Student: The target is a DNA binding protein from unclassified Bastillevirinae.

Target sequence: MKVYTVEELCGGYERHLVYAGIDEKEAYRLAAKSIVDEMSVEIKVWKNGVELFEEFIDHEYPYSYRDRHLHIC

Starting nanobody, numbered sequentially along its chain: QVQLQESGGGLVQAGGSLRLSCTASGRVSNIAIYGWFRQAPGKEREFVATVMAFFGFTDYADSVKGRFTISRDNAKNTVYLQMNSLKPEDTAVYYCAADDGYAIYDADQFDYWGQGTQVTVSS

Folding the sequences together gives this model.
């Protein structure tokens, strides 16, 4: 079972956990809210205690790597 | 301070297709989610579809799954609703909506609205 964590960066140095759970869409909804509030986010995916994936989203360039690649063309 | 403008509505025969467009202007960086809602005469607005502004996650009402597709073009600040296999029951005014927070399915949670575009599906 995959677990998602979302941390937002406050003031450039503090990390606040805003989501930890199994609902992927809820994790990304809360990440989007942090981005609109001008905080960068780090999203991680875990399985059996092992990190499978991580993504950092800069609030000034807030599209995922997948979406950014689609818009560059 | 976000403005939404719909276009693409009209009259179509059952089984036909239409594509609606919604262009956002103003402080579009404040938008976390876009949605489409519809309202038939004498009924409340109902959820049709949503897409997250920064991510490709979508949701659909059960009544439109497999027939309607929501998408976005971030370069144009435009959200689309492709409506295929239209039924007379799809006849309604379609509204574009946007929000900067946790809005999902409840029309009352969305802060920004377009003026609506009429879709009429004849049998």
């Amino acid at each position: 079972m995959k677990v998602y964590t979302v941390e937002e960066l406050c003031g450039g140095y503090e990390r606040h956990l805003v989501y930890a759970g199994i609902d992927e869409k809820e994790a990304y909804r809360l990440a989007a809210k942090s981005i609109v509030d001008e905080m960068s986010v780090e999203i991680k995916v875990w399985k059996n205690g092992v990190e499978l994936f991580e993504e950092f989203i800069d609030h000034e360039y807030p599209y995922s790597y997948r979406d950014r690649h689609l818009h560059i063309c | 301070q976000v403005q939404l403008q719909e276009s693409g509505g009209g009259l179509v025969q059952a089984g036909g297709s239409l594509r609606l467009s919604c262009t956002a202007s103003g402080r579009v960086s404040n938008i976390a989610i876009y949605g489409w809602f519809r309202q038939a005469p004498g009924k409340e607005r109902e959820f049709v579809a949503t897409v997250m502004a920064f991510f490709g996650f979508t949701d659909y009402a059960d009544s439109v799954k497999g027939r309607f597709t929501i998408s976005r073009d971030n370069a144009k600040n435009t959200v689309y609703l492709q409506m295929n296999s239209l039924k007379p029951e799809d006849t309604a005014v379609y509204y574009c909506a946007a929000d900067d927070g946790y809005a999902i399915y409840d029309a009352d949670q969305f802060d920004y609205w377009g003026q609506g575009t009429q879709v009429t599906v004849s049998s």

All structures and binding outcomes here are computed predictions, not assay results.

In the binder's CDR1, Ser29 grazes target Val36. Could p.Ser29Arg give a tighter hold?

Tutor: No, the predicted hold stays similar, so the starting design remains our template. Arginine reaches the backbone of target Ile35 and His59, but its hydrogen bonds may only repay the cost of immobilizing a flexible side chain.

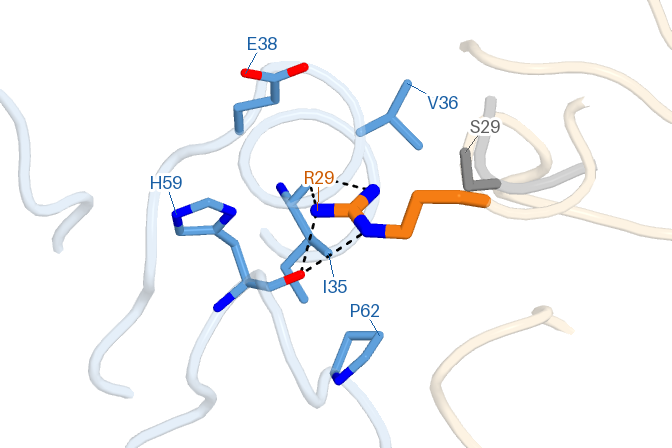
The p.Ser29Arg site, with the old side chain gray, the new one orange and target residues, including Ile35, Val36 and His59, blue. Dashes in these pictures mark polar contacts in a single prediction; the discussion ignores those that don't recur across predictions.

Student: Consider p.Phe54Met in CDR2, where phenylalanine rests against target Ala32, Ile35, Val36 and Pro62. Does it raise, lower or preserve binding?

Tutor: It lowers predicted binding. The mutant has no reliable pose, so its contacts cannot tell us why.

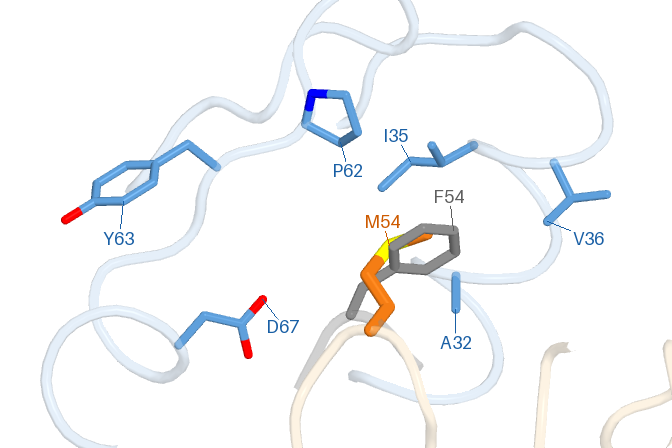
The p.Phe54Met edit beside target Ala32, Ile35, Val36 and Pro62.

Student: Tyr102 in CDR3 lies against target Arg29, Leu30 and Lys33. How does p.Tyr102Lys look?

Tutor: Promising: predicted binding improves, and this becomes the template. Lysine only brushes target Arg29 and Lys33, while binder Met52 and Thr58 lose contact with target Lys25. These contacts don't explain the gain.

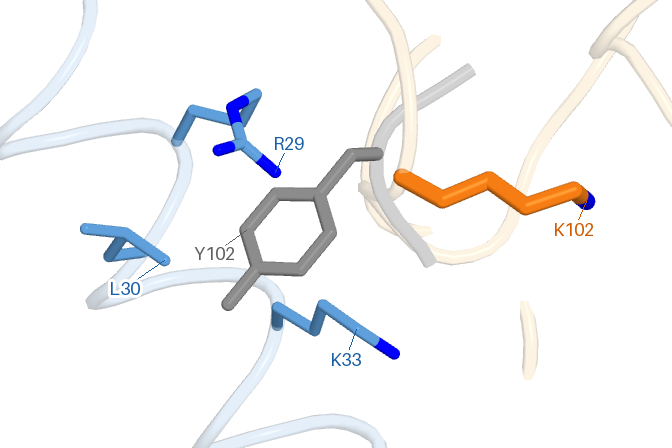
The p.Tyr102Lys edit beside target Arg29, Leu30 and Lys33.

Student: Phe55 in CDR2 nestles among target Tyr28, Ala31, Ala32, Ile35, Ile43 and Ile57. Is the p.Phe55Tyr mutant predicted to bind more strongly?

Tutor: No, more weakly. Of those contacts, only Tyr28 remains. The largely nonpolar pocket probably has neither room nor a partner for the added hydroxyl.

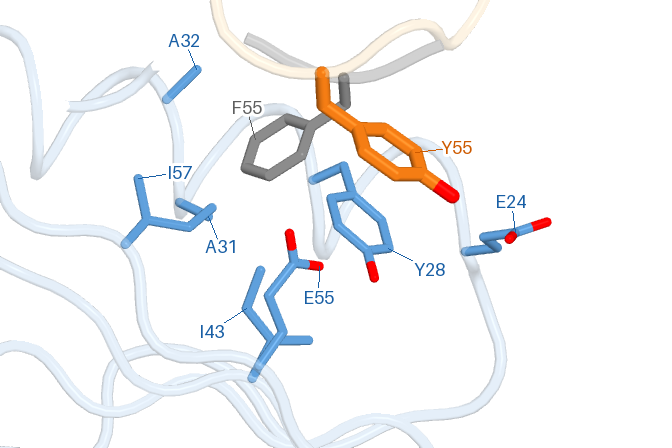
The p.Phe55Tyr edit with target Tyr28, Ala31, Ile43 and Ile57.

Student: Binder Asn30 and Ala53 skim target Val36 and Tyr63 respectively, and the backbone of binder Gly101 hydrogen-bonds to target Arg29. Is binding better after p.Asn30Ile, p.Ala53Lys and p.Gly101Asp together?

Tutor: No, it's predicted to be far worse, with no dependable placement. Replacing glycine may strain CDR3, but no single edit can be blamed.

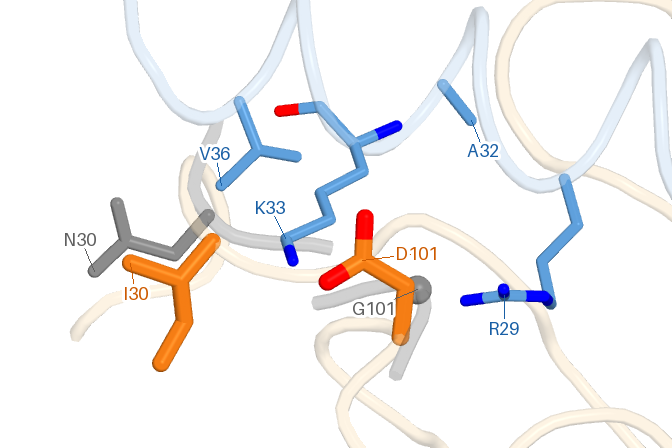
The p.Gly101Asp and p.Asn30Ile edits with target Arg29, Lys33 and Val36.

Student: Binder Asn30 grazes target Val36, binder Lys102 brushes target Arg29 and Lys33, and binder Ile104 leans on that arginine. Do p.Asn30Asp, p.Lys102Tyr and p.Ile104Arg compromise binding relative to the template?

Tutor: Yes, severely in the prediction, and no clear pose emerges. The mutant undoes the favorable lysine edit and may put positive charge against target Arg29, though the effects aren't separated.

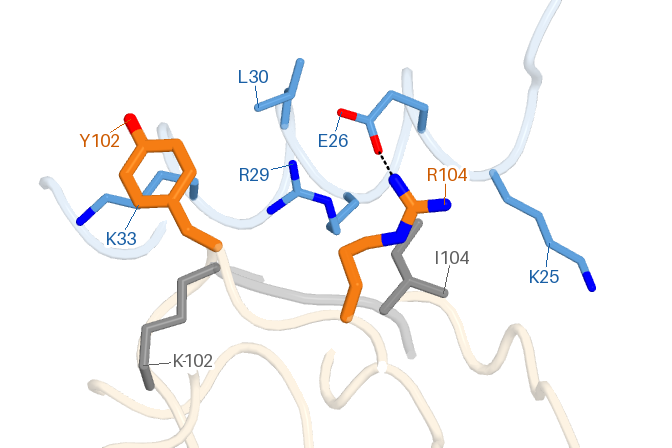
The p.Ile104Arg and p.Lys102Tyr edits with target Lys25, Arg29 and Lys33.

Student: Could p.Ile104Tyr, replacing that CDR3 isoleucine against target Arg29, tighten the hold?

Tutor: No, the computed hold is similar. Tyrosine touches target Lys25 as well as Arg29, but covering another flexible, charged side chain may add little.

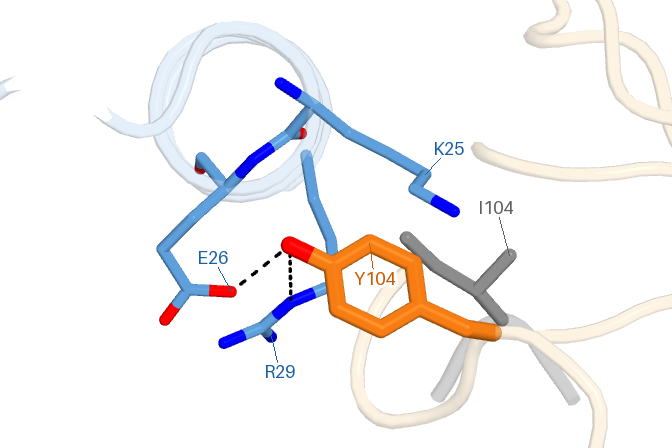
The p.Ile104Tyr edit near target Lys25, Glu26 and Arg29.

Student: Consider p.Phe57Gln in CDR2, where the ring meets target Lys25. Does it raise, lower or preserve binding?

Tutor: It preserves predicted binding, and the template stays. Glutamine settles against target Tyr28 and binder Asp59 against target Lys25, while binder Asp100 loses its salt bridge to target Lys33. Gains and losses may cancel.

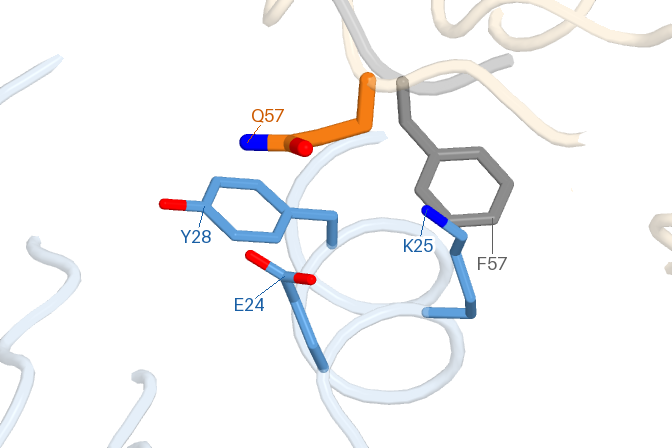
The p.Phe57Gln edit near target Glu24, Lys25 and Tyr28.

Student: How does p.Ser29Thr look, given the serine's light contact with target Val36?

Tutor: Unremarkable, with predicted binding unchanged. Threonine makes the same glancing contact, so its extra methyl probably buries little.

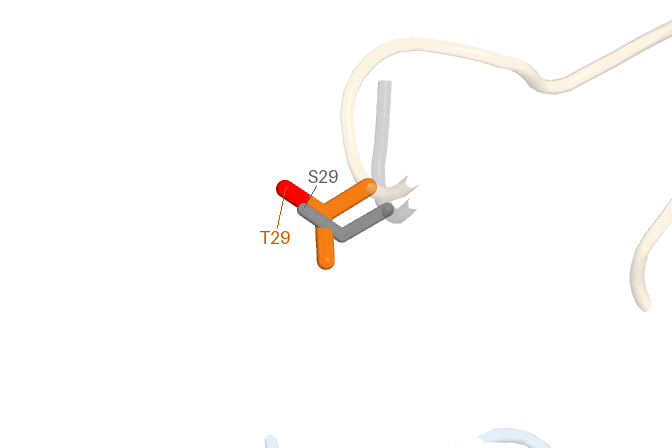
A close-up of p.Ser29Thr.

Student: Binder Val28 has no steady contact, binder Ala53 skims target Tyr63, and binder Phe54 covers target Ala32, Ile35, Val36 and Pro62. Is a mutant with p.Val28Ile, p.Ala53Gly and p.Phe54Ile predicted to bind more strongly?

Tutor: No, it appears comparable. Of the new residues, only Ile54 makes steady contact, with target Ile35. Binder Phe55 and Phe57 pick up target Ser64 and Arg66 respectively, perhaps compensating.

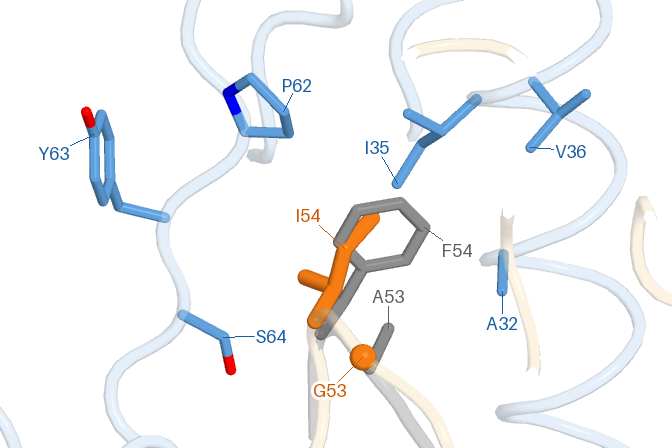
The p.Phe54Ile and p.Ala53Gly edits with target Ile35, Pro62 and Tyr63.

Student: Binder Ile104 still rests on target Arg29. Is binding better after p.Ile104Trp, or not?

Tutor: Not better; it's predicted to be unchanged. Tryptophan spans target Lys25 and Arg29, and binder Ile33 also reaches that arginine, but binder Phe57 loses the lysine. As with tyrosine, extra bulk seems to buy nothing.

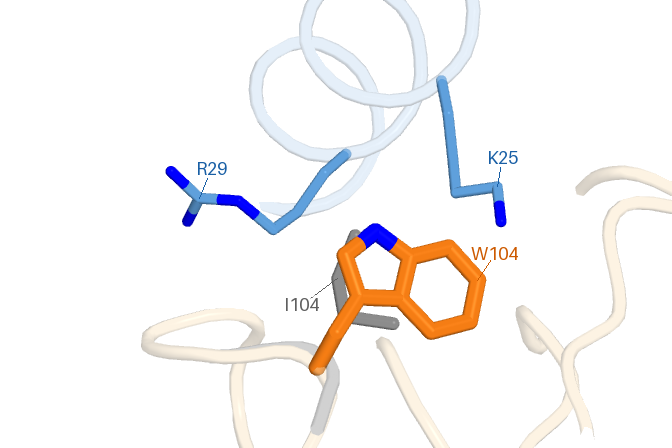
The p.Ile104Trp edit beside target Lys25 and Arg29.

Student: Binder Ala32 touches the target's own Ala32, binder Phe57 meets target Lys25, and binder Asp100 pairs with target Lys33. Do p.Ala32Ser, p.Phe57Glu and p.Asp100Glu compromise binding?

Tutor: Yes, predicted binding falls sharply, leaving no trustworthy pose. Making two nonpolar contacts polar could hurt, as could lengthening the acid; this mutant can't distinguish them.

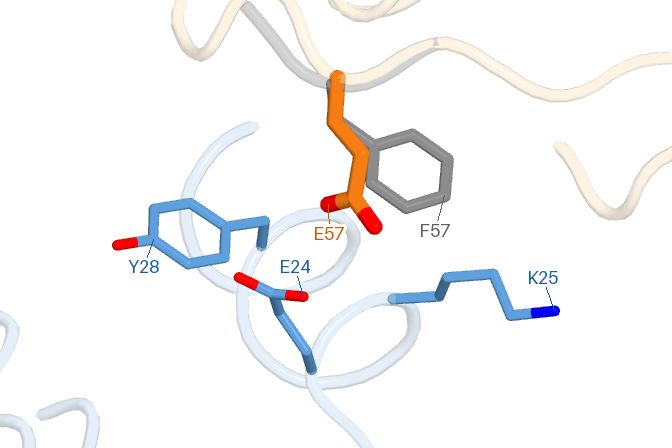
The p.Phe57Glu edit, overlaid on the template's pose, near target Glu24, Lys25 and Tyr28.

Student: With Lys102 in the template, binder Phe54 still contacts target Ala32, Ile35, Val36 and Pro62. Could p.Phe54Met tighten the hold here?

Tutor: Yes, the predicted hold is tighter, and this becomes the template. Methionine lies against target Ile35 and Ile57. Binder Ile33 gains target Arg29, and binder Met52 and Thr58 regain target Lys25. A flexible chain may let CDR2 settle, but the same edit is unfavorable alongside binder Tyr102, so any benefit seems to depend on context.

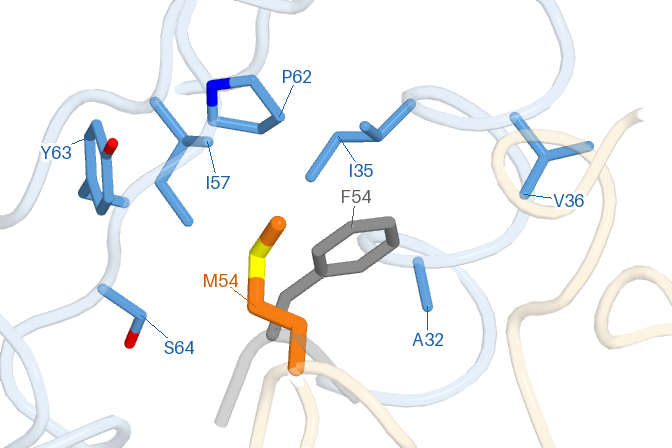
The p.Phe54Met edit with target Ile35, Ile57 and Pro62.

Student: Consider p.Ile33Phe, p.Phe55Tyr and p.Phe57Leu. Binder Ile33 touches target Arg29, binder Phe55 fills its pocket, and binder Phe57 now meets target Glu24, Lys25 and Tyr28. Is binding raised, lowered or preserved?

Tutor: Greatly lowered, by prediction, with no convincing pose. Tyr55 is a suspect because it hurts alone on an earlier template, but the other edits may contribute.

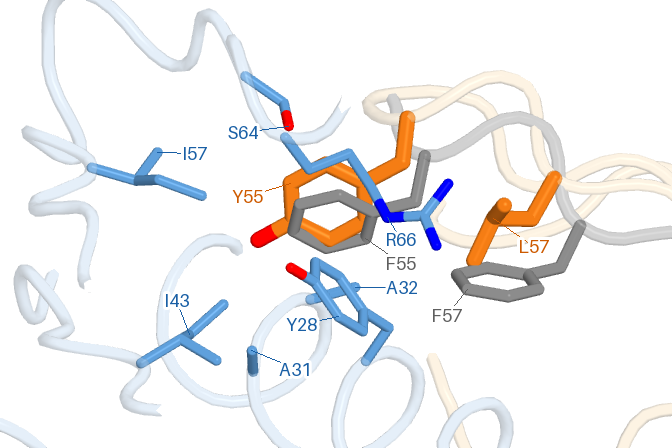
The p.Phe55Tyr and p.Phe57Leu edits with target Tyr28, Ile43, Ile57 and Arg66.

Student: Asp100 in CDR3 forms a salt bridge with target Lys33 but sits near the like-charged target Asp37. How does p.Asp100Glu look?

Tutor: Poor; predicted binding deteriorates badly, and the placement becomes uncertain. The charge is the same, so the extra methylene probably disturbs the loop or brings the acid nearer target Asp37.

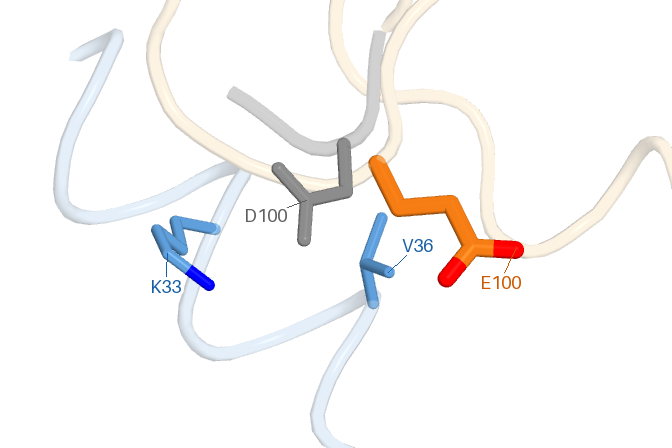
The p.Asp100Glu edit, overlaid on the template's pose, near target Lys33 and Val36.

Student: Asn30 in CDR1 just reaches target Val36. Is the p.Asn30Ser mutant predicted to bind more strongly?

Tutor: No, it appears comparable. Serine keeps that faint contact, suggesting a peripheral position. Framework Arg72 gains a salt bridge to target Asp67 without evident benefit.

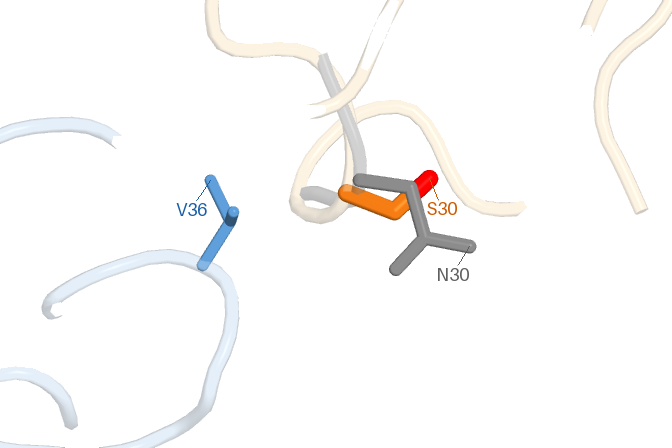
The p.Asn30Ser edit beside target Val36.

Student: Binder Phe57 lies across target Glu24, Lys25 and Tyr28. Is binding better after p.Phe57Asn, or not?

Tutor: It's predicted to be far worse, with no settled pose. Glutamine is tolerated on an earlier template, so polarity alone is an unlikely cause. Asparagine may be too short to reach the target helix, or this template may rely more on the ring.

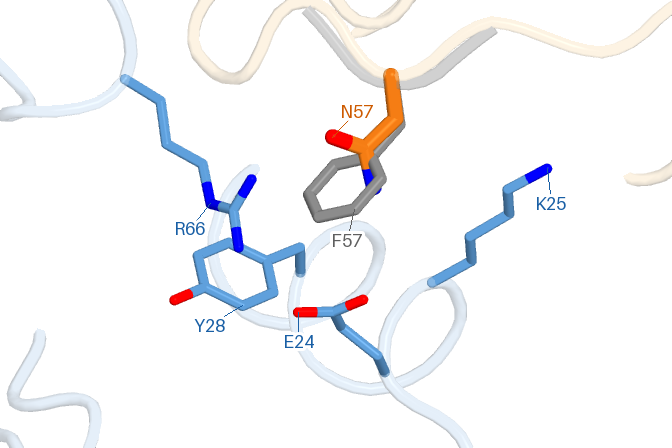
The p.Phe57Asn edit, overlaid on the template's pose, near target Glu24, Lys25, Tyr28 and Arg66.

Student: Binder Ser29 and Asn30 graze target Val36, while Met52 in CDR2 rests on target Lys25, Tyr28 and Arg29. Do p.Ser29Arg, p.Asn30Ser and p.Met52Ile compromise binding?

Tutor: No, they give a predicted improvement and a new template. Binder Ile52 contacts target Tyr28 and Arg29, and binder Arg29 skims target Val36, His59, Glu60 and Pro62. Binder Ser30 grazes that valine, and binder Ala32 now presses against it. The salt bridge from binder Asp100 disappears. Both CDR1 edits are neutral alone on earlier templates, which hints at the more rigid isoleucine, but no mutant isolates it.

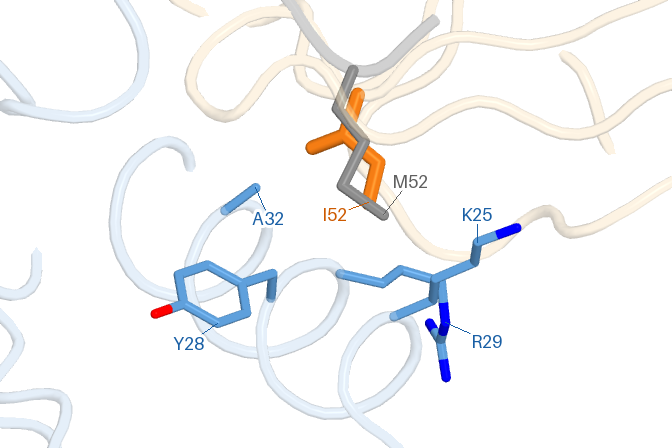
The p.Met52Ile edit with target Lys25, Tyr28, Arg29 and Ala32.

Student: Could p.Ile52Leu, replacing that isoleucine against target Tyr28 and Arg29, tighten the hold?

Tutor: No, the predicted hold is looser. Leucine keeps both contacts, but binder Ile33 loses target Arg29. The two side chains are the same size, so branching probably affects how their neighbors fit.

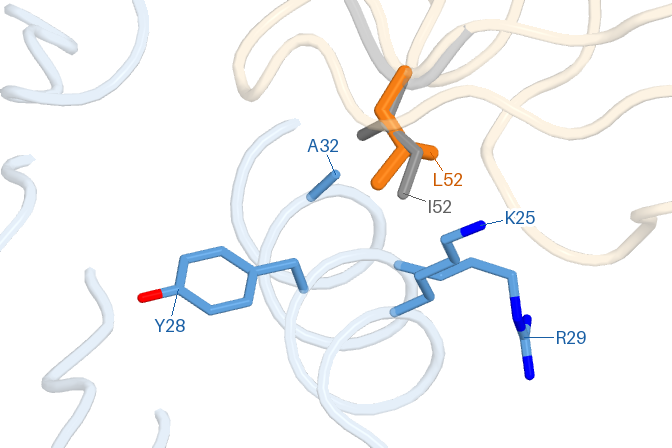
The p.Ile52Leu edit with target Lys25, Tyr28, Arg29 and Ala32.

Student: Which design comes out best?

Tutor: The one carrying p.Ser29Arg, p.Asn30Ser, p.Met52Ile, p.Phe54Met and p.Tyr102Lys. It is predicted to bind far better than the start, with moderate confidence in the modelled interface.

Its sequence: QVQLQESGGGLVQAGGSLRLSCTASGRVRSIAIYGWFRQAPGKEREFVATVIAMFGFTDYADSVKGRFTISRDNAKNTVYLQMNSLKPEDTAVYYCAADDGKAIYDADQFDYWGQGTQVTVSS

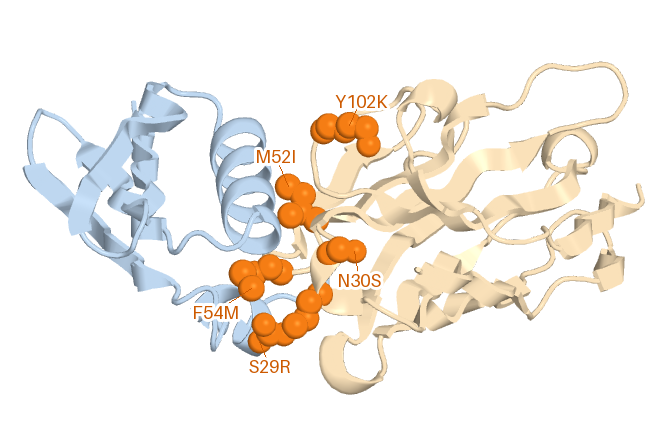
The final complex, with the target pale blue, the binder pale orange and side chains that differ from the start as orange spheres.

Student: What does this target want from a binder?

Tutor: The predictions favor a nonpolar CDR2 face against the target helix around Tyr28 and Ala32. Binder Phe55 fills the pocket reaching target Ile43 and Ile57, flanked by isoleucine at binder position 52, phenylalanine at 57, and methionine at 54 when Lys102 is present. Binder Ala32 meets target Ala32 and Val36, while binder Ile33 and Ile104 lie against target Arg29.

Polar contacts border that patch. Binder Asp59 and the Thr58 backbone hold target Lys25, the binder's Gly101 backbone bonds to target Arg29, and framework Asn74 bonds to target Asp67.

In the binder, the predictions argue against a hydroxyl on the ring at 55, leucine at 52, asparagine at 57 and glutamate at 100, even though the aspartate's salt bridge appears dispensable. Large aromatics at 104, or arginine alone at 29, add contacts without improving predicted binding.